The surface this binder covers is a mostly helical patch on an HPt domain-containing protein from a Chitinophagaceae bacterium, where aromatic and other nonpolar side chains lie beside acidic ones. Every structure and binding outcome here is a model's prediction, and none is an experimental result.

Target sequence: MSYNFNPRIDRDFIISMYEEDYPYIAEVFSTTYNQLEPELQLLKQTYFKNDLEATRRLVHKLKPAYGFVGLKEIEALCQDFENRCQTATTTSDLSASFHALMPALEEGCDIIKQEIEKLTAYKP

Starting binder sequence: MSKDDEEEEEADKLLNEFLDEAWEKLIEAAKKGEDVEEEISKAIEAALRFGFEIAPNYEQDLSHLKEIHEFLRALRAEIAEIKKELR

In silico complex, binder last:
Amino acid sequence: MSYNFNPRIDRDFIISMYEEDYPYIAEVFSTTYNQLEPELQLLKQTYFKNDLEATRRLVHKLKPAYGFVGLKEIEALCQDFENRCQTATTTSDLSASFHALMPALEEGCDIIKQEIEKLTAYKP
Amino acid sequence: MSKDDEEEEEADKLLNEFLDEAWEKLIEAAKKGEDVEEEISKAIEAALRFGFEIAPNYEQDLSHLKEIHEFLRALRAEIAEIKKELR
């Protein structure tokens, strides 16, 4: 049986980068998840402390991590948020954008975690 | 060379030095007959973290991911040969 990625994950990108080396793909996803999970809590705290520049820097750091695991839509949301930071004066200017972004980032982490479990259980 | 080329070249050098050190440690352990699977996983995780830290841009991040993959393949092949010789 072939392996089936969550449909939110860009399979063609994953295969182009890592081929069908599912143990290596699992390592990339696991390392990415371990970096992302604590950073999401820090992002929330930073935003609600009204630290615009630190908030932008955290989103900038999170953005490529979602790219590594093929979650392109979430990566694009990070880029859009960063772009909006360029014209914002305070974090309150970003309220709508942040409240759309944060659930997407959390859902992305859940997708990665579930994929790690599937990858670890997969026996070709 | 441009400034971007110099940053990319330095990052490649740093990653290669990191991977060379990990290679020597893991091969030495395998030659002693040690089970190195957990240490391989730790080394790959550390290499991924280091590559993410030092890459000056996203294109270099992707290059590092491919390089670490090639390193792991070569490492596993060499360890398999060592295990054959020890049997």

The binder's second helix lies across the target's Tyr24, Glu27, Val28 and Thr31 and reaches Phe68. Its third helix runs from the target's Pro64 and Phe68, past Phe13, Met17, Tyr18 and Tyr24, to a loop bearing Glu19 and Asp21. Each design edits the best design so far and is compared with it.

## Design 1: position 65

Q: What happens with isoleucine in place of Leu65, in the binder's third helix?

A: The design performs about the same in silico, and leucine stays. Leu65 touches the target's Tyr18 and Phe68 and makes a backbone hydrogen bond with Tyr24. Isoleucine, which branches closer to the backbone, touches Met17 and Phe68 instead. The binder shifts, and gains elsewhere seem to offset losses.

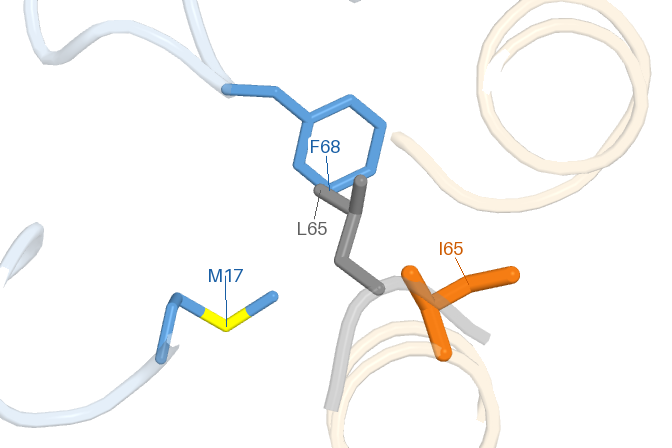
Isoleucine in place of Leu65 near the target's Met17 and Phe68, with the old side chain gray, the new one orange and target residues blue. These views use one predicted model apiece and draw its polar contacts as dashes; some don't hold up in repeat predictions, and the text doesn't count them.

## Design 2: positions 61 and 73

Q: How does the binder fare with tryptophan in place of both Asp61 and Arg73?

A: It underperforms in silico. In the third helix, Asp61 rests against the target's Phe68, and Arg73 forms a salt bridge with its Glu19. The edited binder cannot be placed reliably. Added bulk or the lost charge pair could be responsible, but the edits cannot be separated.

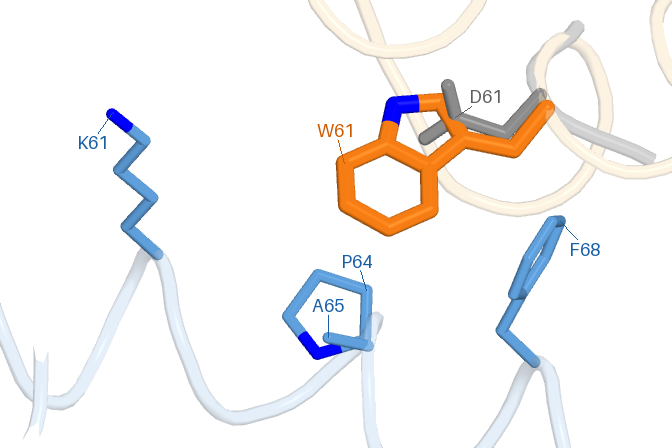
Tryptophan in place of Asp61, with the target's Lys61, Pro64, Ala65 and Phe68.

## Design 3: position 49

Q: What about threonine in place of Arg49, in the second helix?

A: This design underperforms in silico. Arg49 only grazes the target's Thr31, Asn34 and Gln35, yet with threonine the binder's position becomes uncertain. Such light contacts do not explain the result, though threonine's weaker preference for helices may contribute.

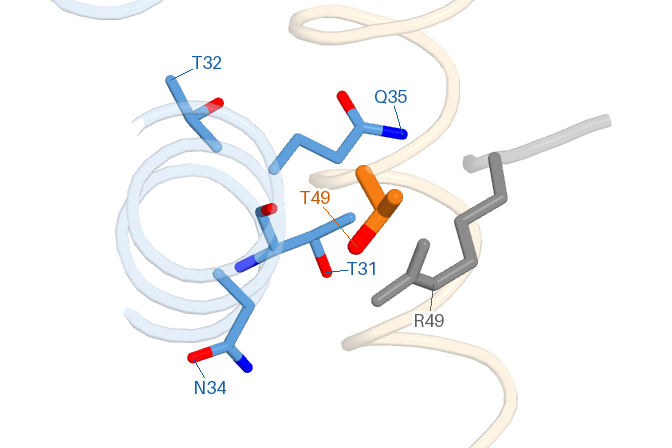
Threonine in place of Arg49, overlaid on the earlier pose near the target's Thr31, Asn34 and Gln35.

## Design 4: positions 44 and 58

Q: What follows from valine in place of Ile44 and leucine in place of Tyr58?

A: The pair underperforms in silico. The binder's Ile44 meets the target's Tyr24 and Glu27, while its Tyr58 covers Pro64 and Phe68. No dependable arrangement emerges after the edits. Both shrink a contacting side chain, so either may leave a gap.

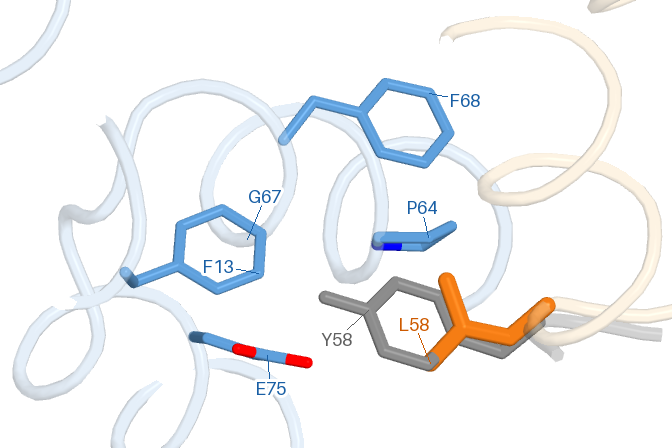
Leucine in place of Tyr58, with the target's Pro64, Gly67 and Phe68.

## Design 5: positions 44 and 62

Q: And methionine in place of Ile44, with phenylalanine in place of Leu62?

A: In silico, this combination underperforms. Ile44 lies against the target's Tyr24 and Glu27, and Leu62, in the third helix, nestles among its Phe13, Met17 and Phe68. The new side chains remain hydrophobic, but the model cannot settle on a complex. Shape may matter at either site.

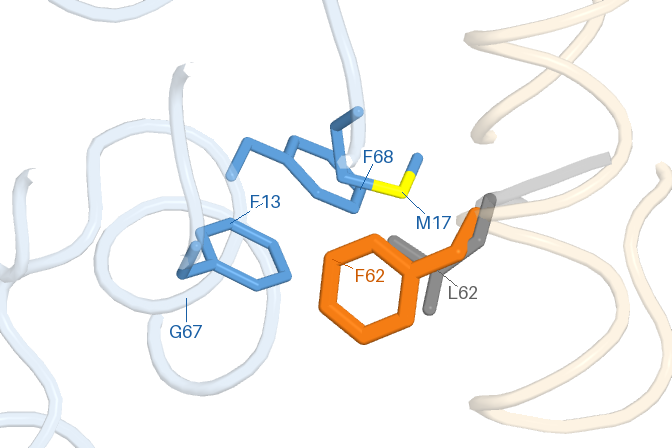
Phenylalanine in place of Leu62, with the target's Phe13, Met17 and Phe68.

## Design 6: position 62

Q: How does methionine in place of Leu62 do by itself?

A: It underperforms in silico, with no trustworthy placement of the binder. This isolates position 62 and suggests that the target's Phe13, Met17 and Phe68 suit leucine's compact, branched shape better than a longer, more flexible chain.

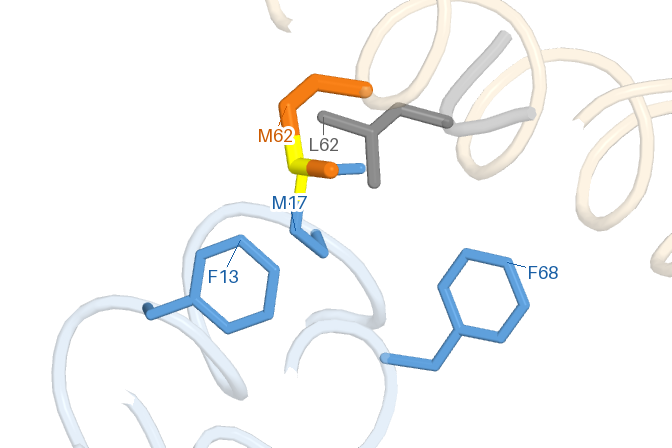
Methionine in place of Leu62, with the target's Phe13, Met17 and Phe68.

## Design 7: positions 8 and 52

Q: What comes of lysine in place of Glu8 and leucine in place of Phe52?

A: The design outperforms the starting binder in silico, and both edits carry forward. Position 8, in the first helix, has no lasting target contact with either residue. In the second helix, Phe52 touches the target's Gln35 and Phe68, whereas leucine keeps only Phe68. The binder's Leu48 also gains contact with the target's Tyr24. A smaller residue at 52 may let the helix settle better, although neither edit can be credited alone.

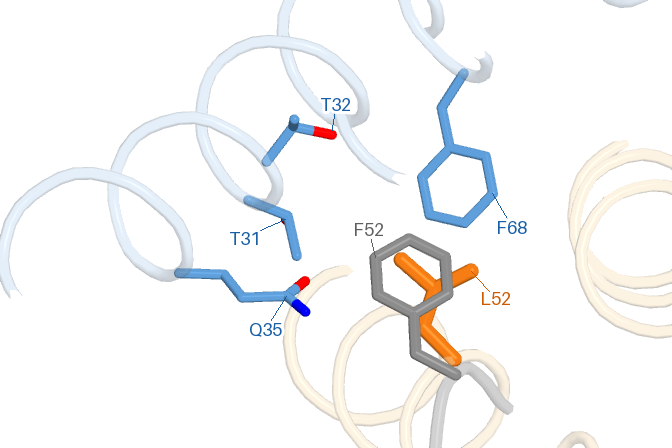
Leucine in place of Phe52, with the target's Thr31, Gln35 and Phe68.

## Design 8: positions 52 and 73

Q: Suppose the binder has glutamine in place of both Leu52 and Arg73?

A: It underperforms in silico by a wide margin, and its placement is unreliable. One edit puts a polar amide where leucine meets the target's Phe68, and the other removes the charge that pairs with its Glu19. Either could be costly.

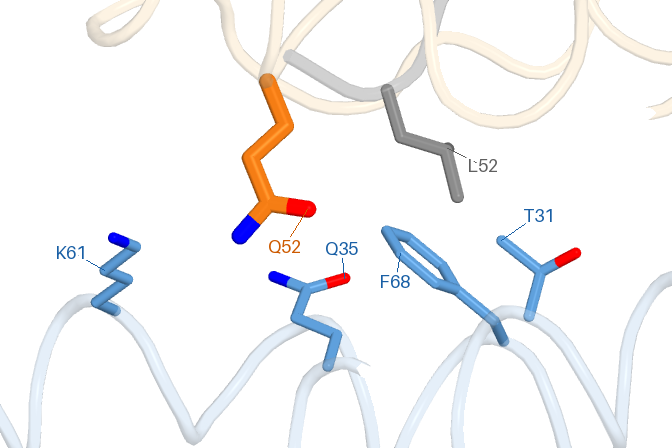
Glutamine in place of Leu52, overlaid on the earlier pose near the target's Thr31, Gln35 and Phe68.

## Design 9: position 62

Q: What does lysine in place of Leu62 do?

A: The design underperforms in silico. Of leucine's partners on the target, lysine keeps Met17 and loses Phe13 and Phe68. The binder shifts, pulling its Leu48 off the target's Tyr24, Glu27 and Val28 and bringing its Glu37 near the like-charged Glu27. As with methionine, a long flexible chain seems a poor substitute, and this one also brings charge to a nonpolar site.

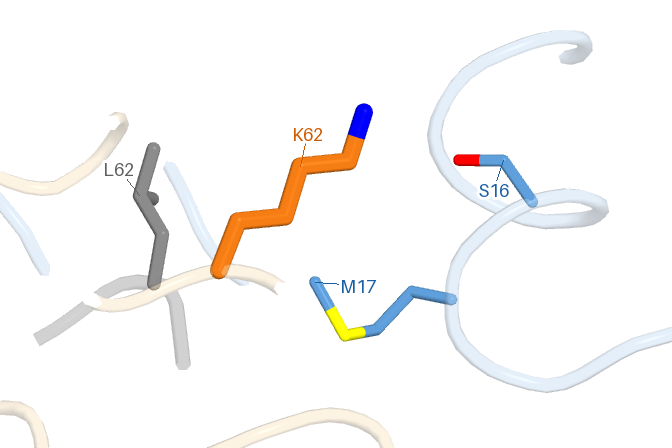
Lysine in place of Leu62, with the target's Ser16 and Met17.

## Design 10: position 40

Q: What is the effect of valine in place of Ile40, in the second helix?

A: This edit outperforms the best design so far in silico and is kept. Neither residue makes steady contact with the target, but a salt bridge appears between the binder's Arg76 and the target's Asp21. Losing a methyl group may adjust how the binder's helices sit together, though the contacts do not show how.

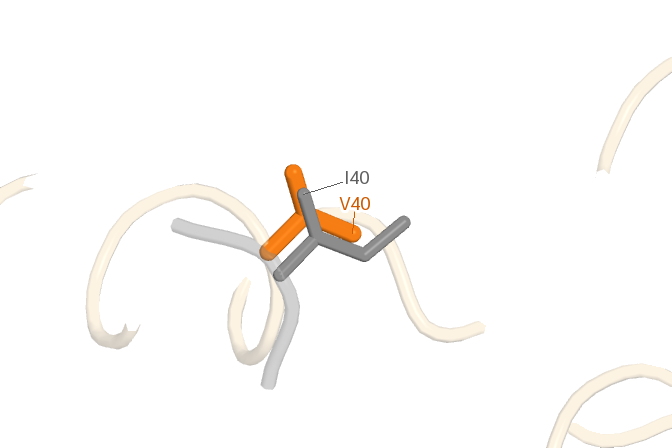
Valine in place of Ile40, with no target residue close enough to be drawn.

## Design 11: positions 61 and 69

Q: How about asparagine in place of Asp61 and phenylalanine in place of His69?

A: Together they underperform badly in silico. Asp61 borders the target's Phe68. His69, in the third helix, fits among the target's Tyr18, Asp21 and Tyr24, with a hydrogen bond to Asp21 and a backbone one with Tyr24. The edited binder finds no reliable position. Phenylalanine's ring cannot make histidine's hydrogen bonds, but the asparagine may share the blame.

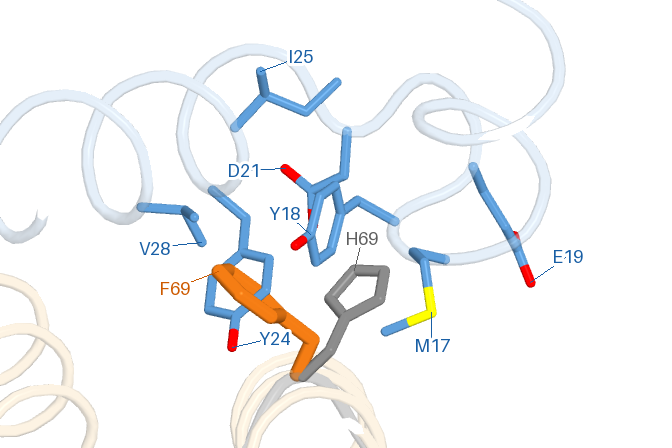
Phenylalanine in place of His69, overlaid on the earlier pose near the target's Tyr18, Asp21 and Tyr24.

## Design 12: position 69

Q: What happens with tyrosine in place of His69, as a single edit?

A: The binder heavily underperforms in silico, and no convincing complex forms. Tyrosine offers both a ring and a hydrogen-bonding group, but its hydroxyl lies farther out than histidine's nitrogens. It probably cannot reach the target's Asp21 in the same way while fitting between Tyr18 and Tyr24.

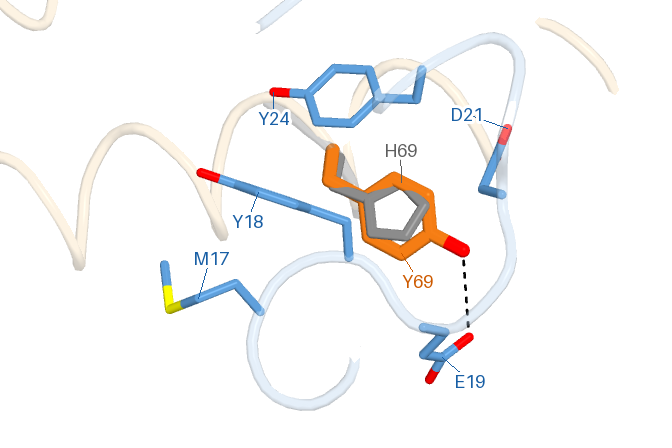
Tyrosine in place of His69, with the target's Tyr18, Asp21 and Tyr24.

## Design 13: position 69

Q: And methionine in place of His69?

A: Methionine also underperforms by a large margin in silico, leaving the binder's position in doubt. It is flexible but has no side-chain donor for the target's Asp21. The replacements so far suggest that this site needs histidine's size and polarity together.

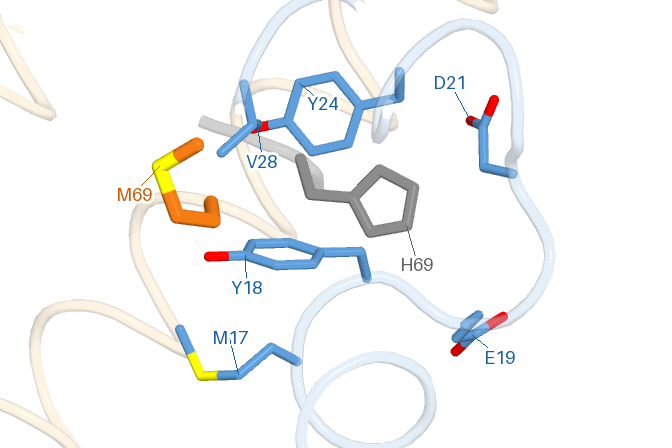
Methionine in place of His69, with the target's Tyr18, Asp21 and Tyr24.

## Design 14: position 61

Q: What results from tyrosine in place of Asp61?

A: In silico, the design underperforms severely. Tyrosine touches the target's Phe68, as aspartate does. However, the binder's Leu52 trades Phe68 for Gln35, and its His69 loses the backbone hydrogen bond with the target's Tyr24. The ring seems to disturb other contacts without adding a partner of its own.

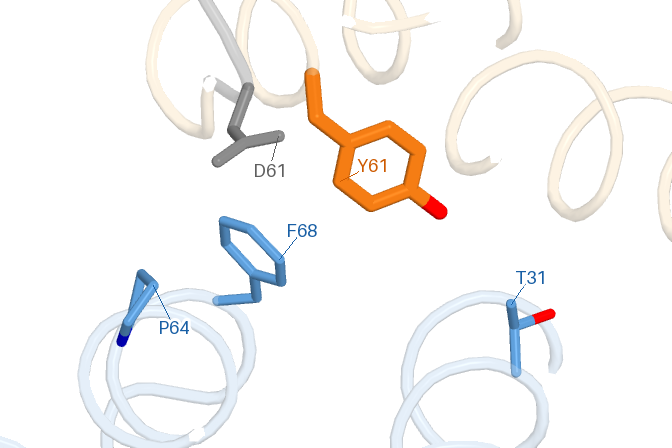
Tyrosine in place of Asp61, with the target's Thr31, Pro64 and Phe68.

## Design 15: position 56

Q: How does valine in place of Pro56, in the loop before the third helix, turn out?

A: It greatly underperforms in silico. Proline has no steady target contact, whereas valine touches the target's Lys61 and Pro64 and makes a backbone hydrogen bond with His60. Despite these and other gains, the binder's Tyr58 leaves the target's Pro64 and Phe68, and its Asp61 also leaves Phe68. Proline's rigidity may be what holds those residues in position.

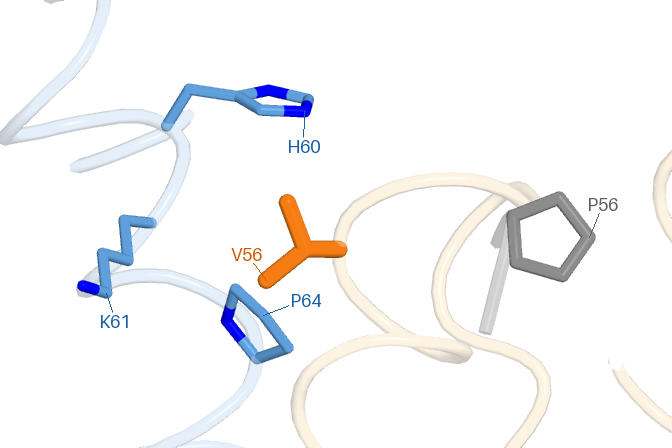
Valine in place of Pro56, with the target's His60, Lys61 and Pro64.

## Design 16: position 48

Q: What about methionine in place of Leu48, in the second helix?

A: This design underperforms sharply in silico. Methionine keeps leucine's partners, the target's Tyr24, Glu27, Val28 and Thr31. Nearby, though, the binder's Ser41 loses its hydrogen bond to Glu27, and its Ile44 loses Tyr24 and Glu27. The longer chain may prop that part of the helix away from the target.

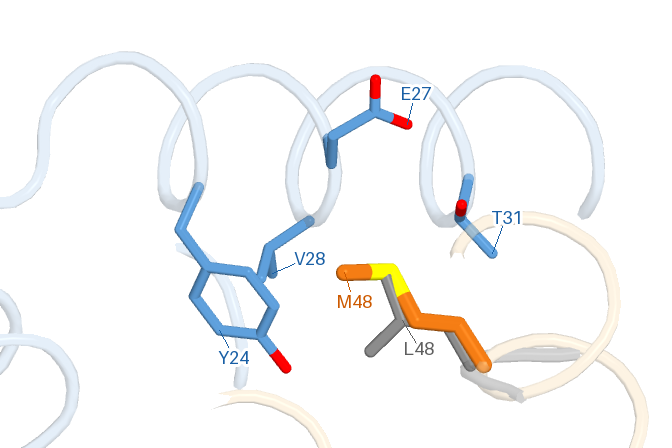
Methionine in place of Leu48, with the target's Tyr24, Glu27, Val28 and Thr31.

## Design 17: position 41

Q: What follows from arginine in place of Ser41, in the same helix?

A: The design outperforms the best design so far in silico, so arginine carries forward. Serine makes a hydrogen bond to the target's Glu27. Arginine lies along that glutamate and forms a salt bridge with it. Added contact and complementary charge plausibly account for the gain.

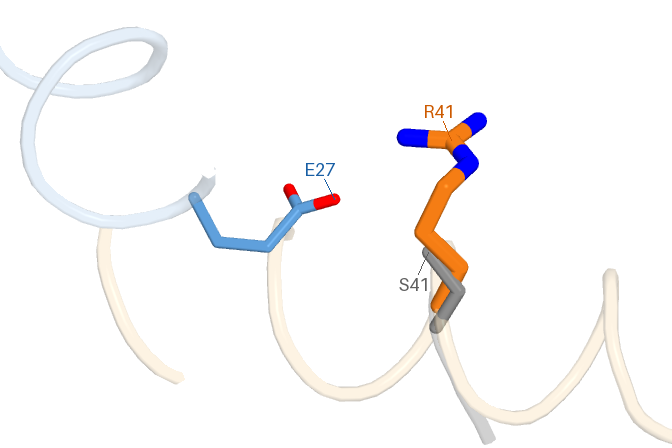
Arginine in place of Ser41, with the target's Glu27.

## Design 18: position 69

Q: With Arg41 present, how does tyrosine in place of His69 fare?

A: Once again it underperforms drastically in silico, and the binder cannot be placed with confidence. The salt bridge available at the target's Glu27 apparently cannot make up for losing histidine's fit among Tyr18, Asp21 and Tyr24.

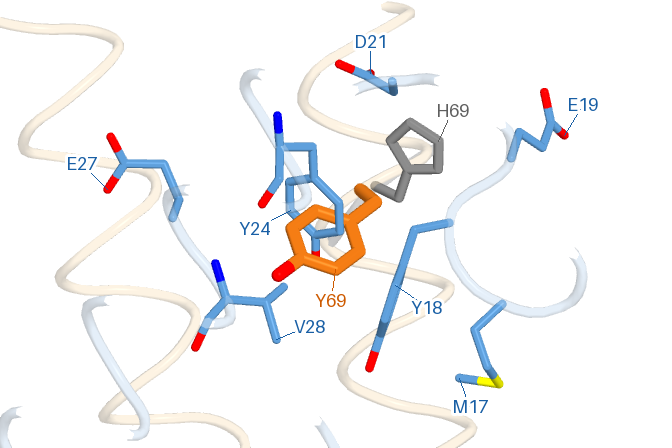
Tyrosine in place of His69, overlaid on the earlier pose near the target's Tyr18, Asp21 and Tyr24.

## Design 19: position 73

Q: What does lysine in place of Arg73 do?

A: Lysine outperforms arginine in silico and is kept. Both form a salt bridge with the target's Glu19, so the contacts do not explain the improvement. Lysine preserves the positive charge that the tryptophan and glutamine designs remove, although each of those carries a second edit.

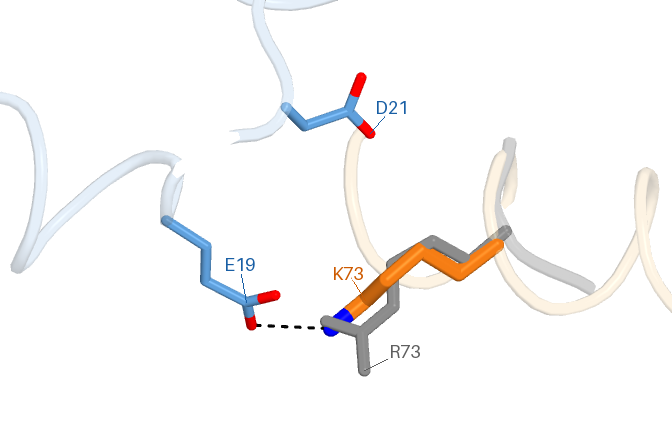
Lysine in place of Arg73, with the target's Glu19 and Asp21.

## What the target wants

Design 19 is the best overall, carrying Lys8, Val40, Arg41, Leu52 and Lys73. It far outperforms the starting binder in silico, and its interface is predicted with confidence.

Final binder sequence: MSKDDEEKEEADKLLNEFLDEAWEKLIEAAKKGEDVEEEVRKAIEAALRFGLEIAPNYEQDLSHLKEIHEFLKALRAEIAEIKKELR

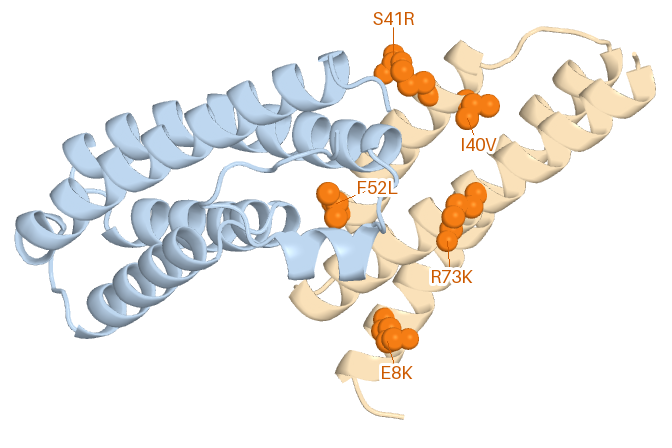
The whole final complex, with the target pale blue, the binder pale orange and side chains that differ from the start as orange spheres.

The predictions favor a closely fitted nonpolar center. The binder's Ile44 and Leu48 cover the area around the target's Tyr24, while its Leu52, Tyr58, Leu62 and Leu65 gather around the target's Phe68, with the last two also meeting Met17. Branched leucine is preferred at 48 and 62, and position 65 tolerates isoleucine. At binder position 69, the predictions strongly favor histidine, set between the target's Tyr18 and Tyr24 and hydrogen bonded to Asp21.

At the edges, they favor positive charge, with the binder's Arg41, Lys73 and Arg76 pairing with the target's Glu27, Glu19 and Asp21, respectively. They also favor Val40, Arg49 and Pro56 in the binder, despite little or no target contact. The edits to avoid, by these predictions, are methionine at 48 or 62, lysine at 62, a large ring at 61, and replacements for His69 that lose its compact, hydrogen-bonding shape.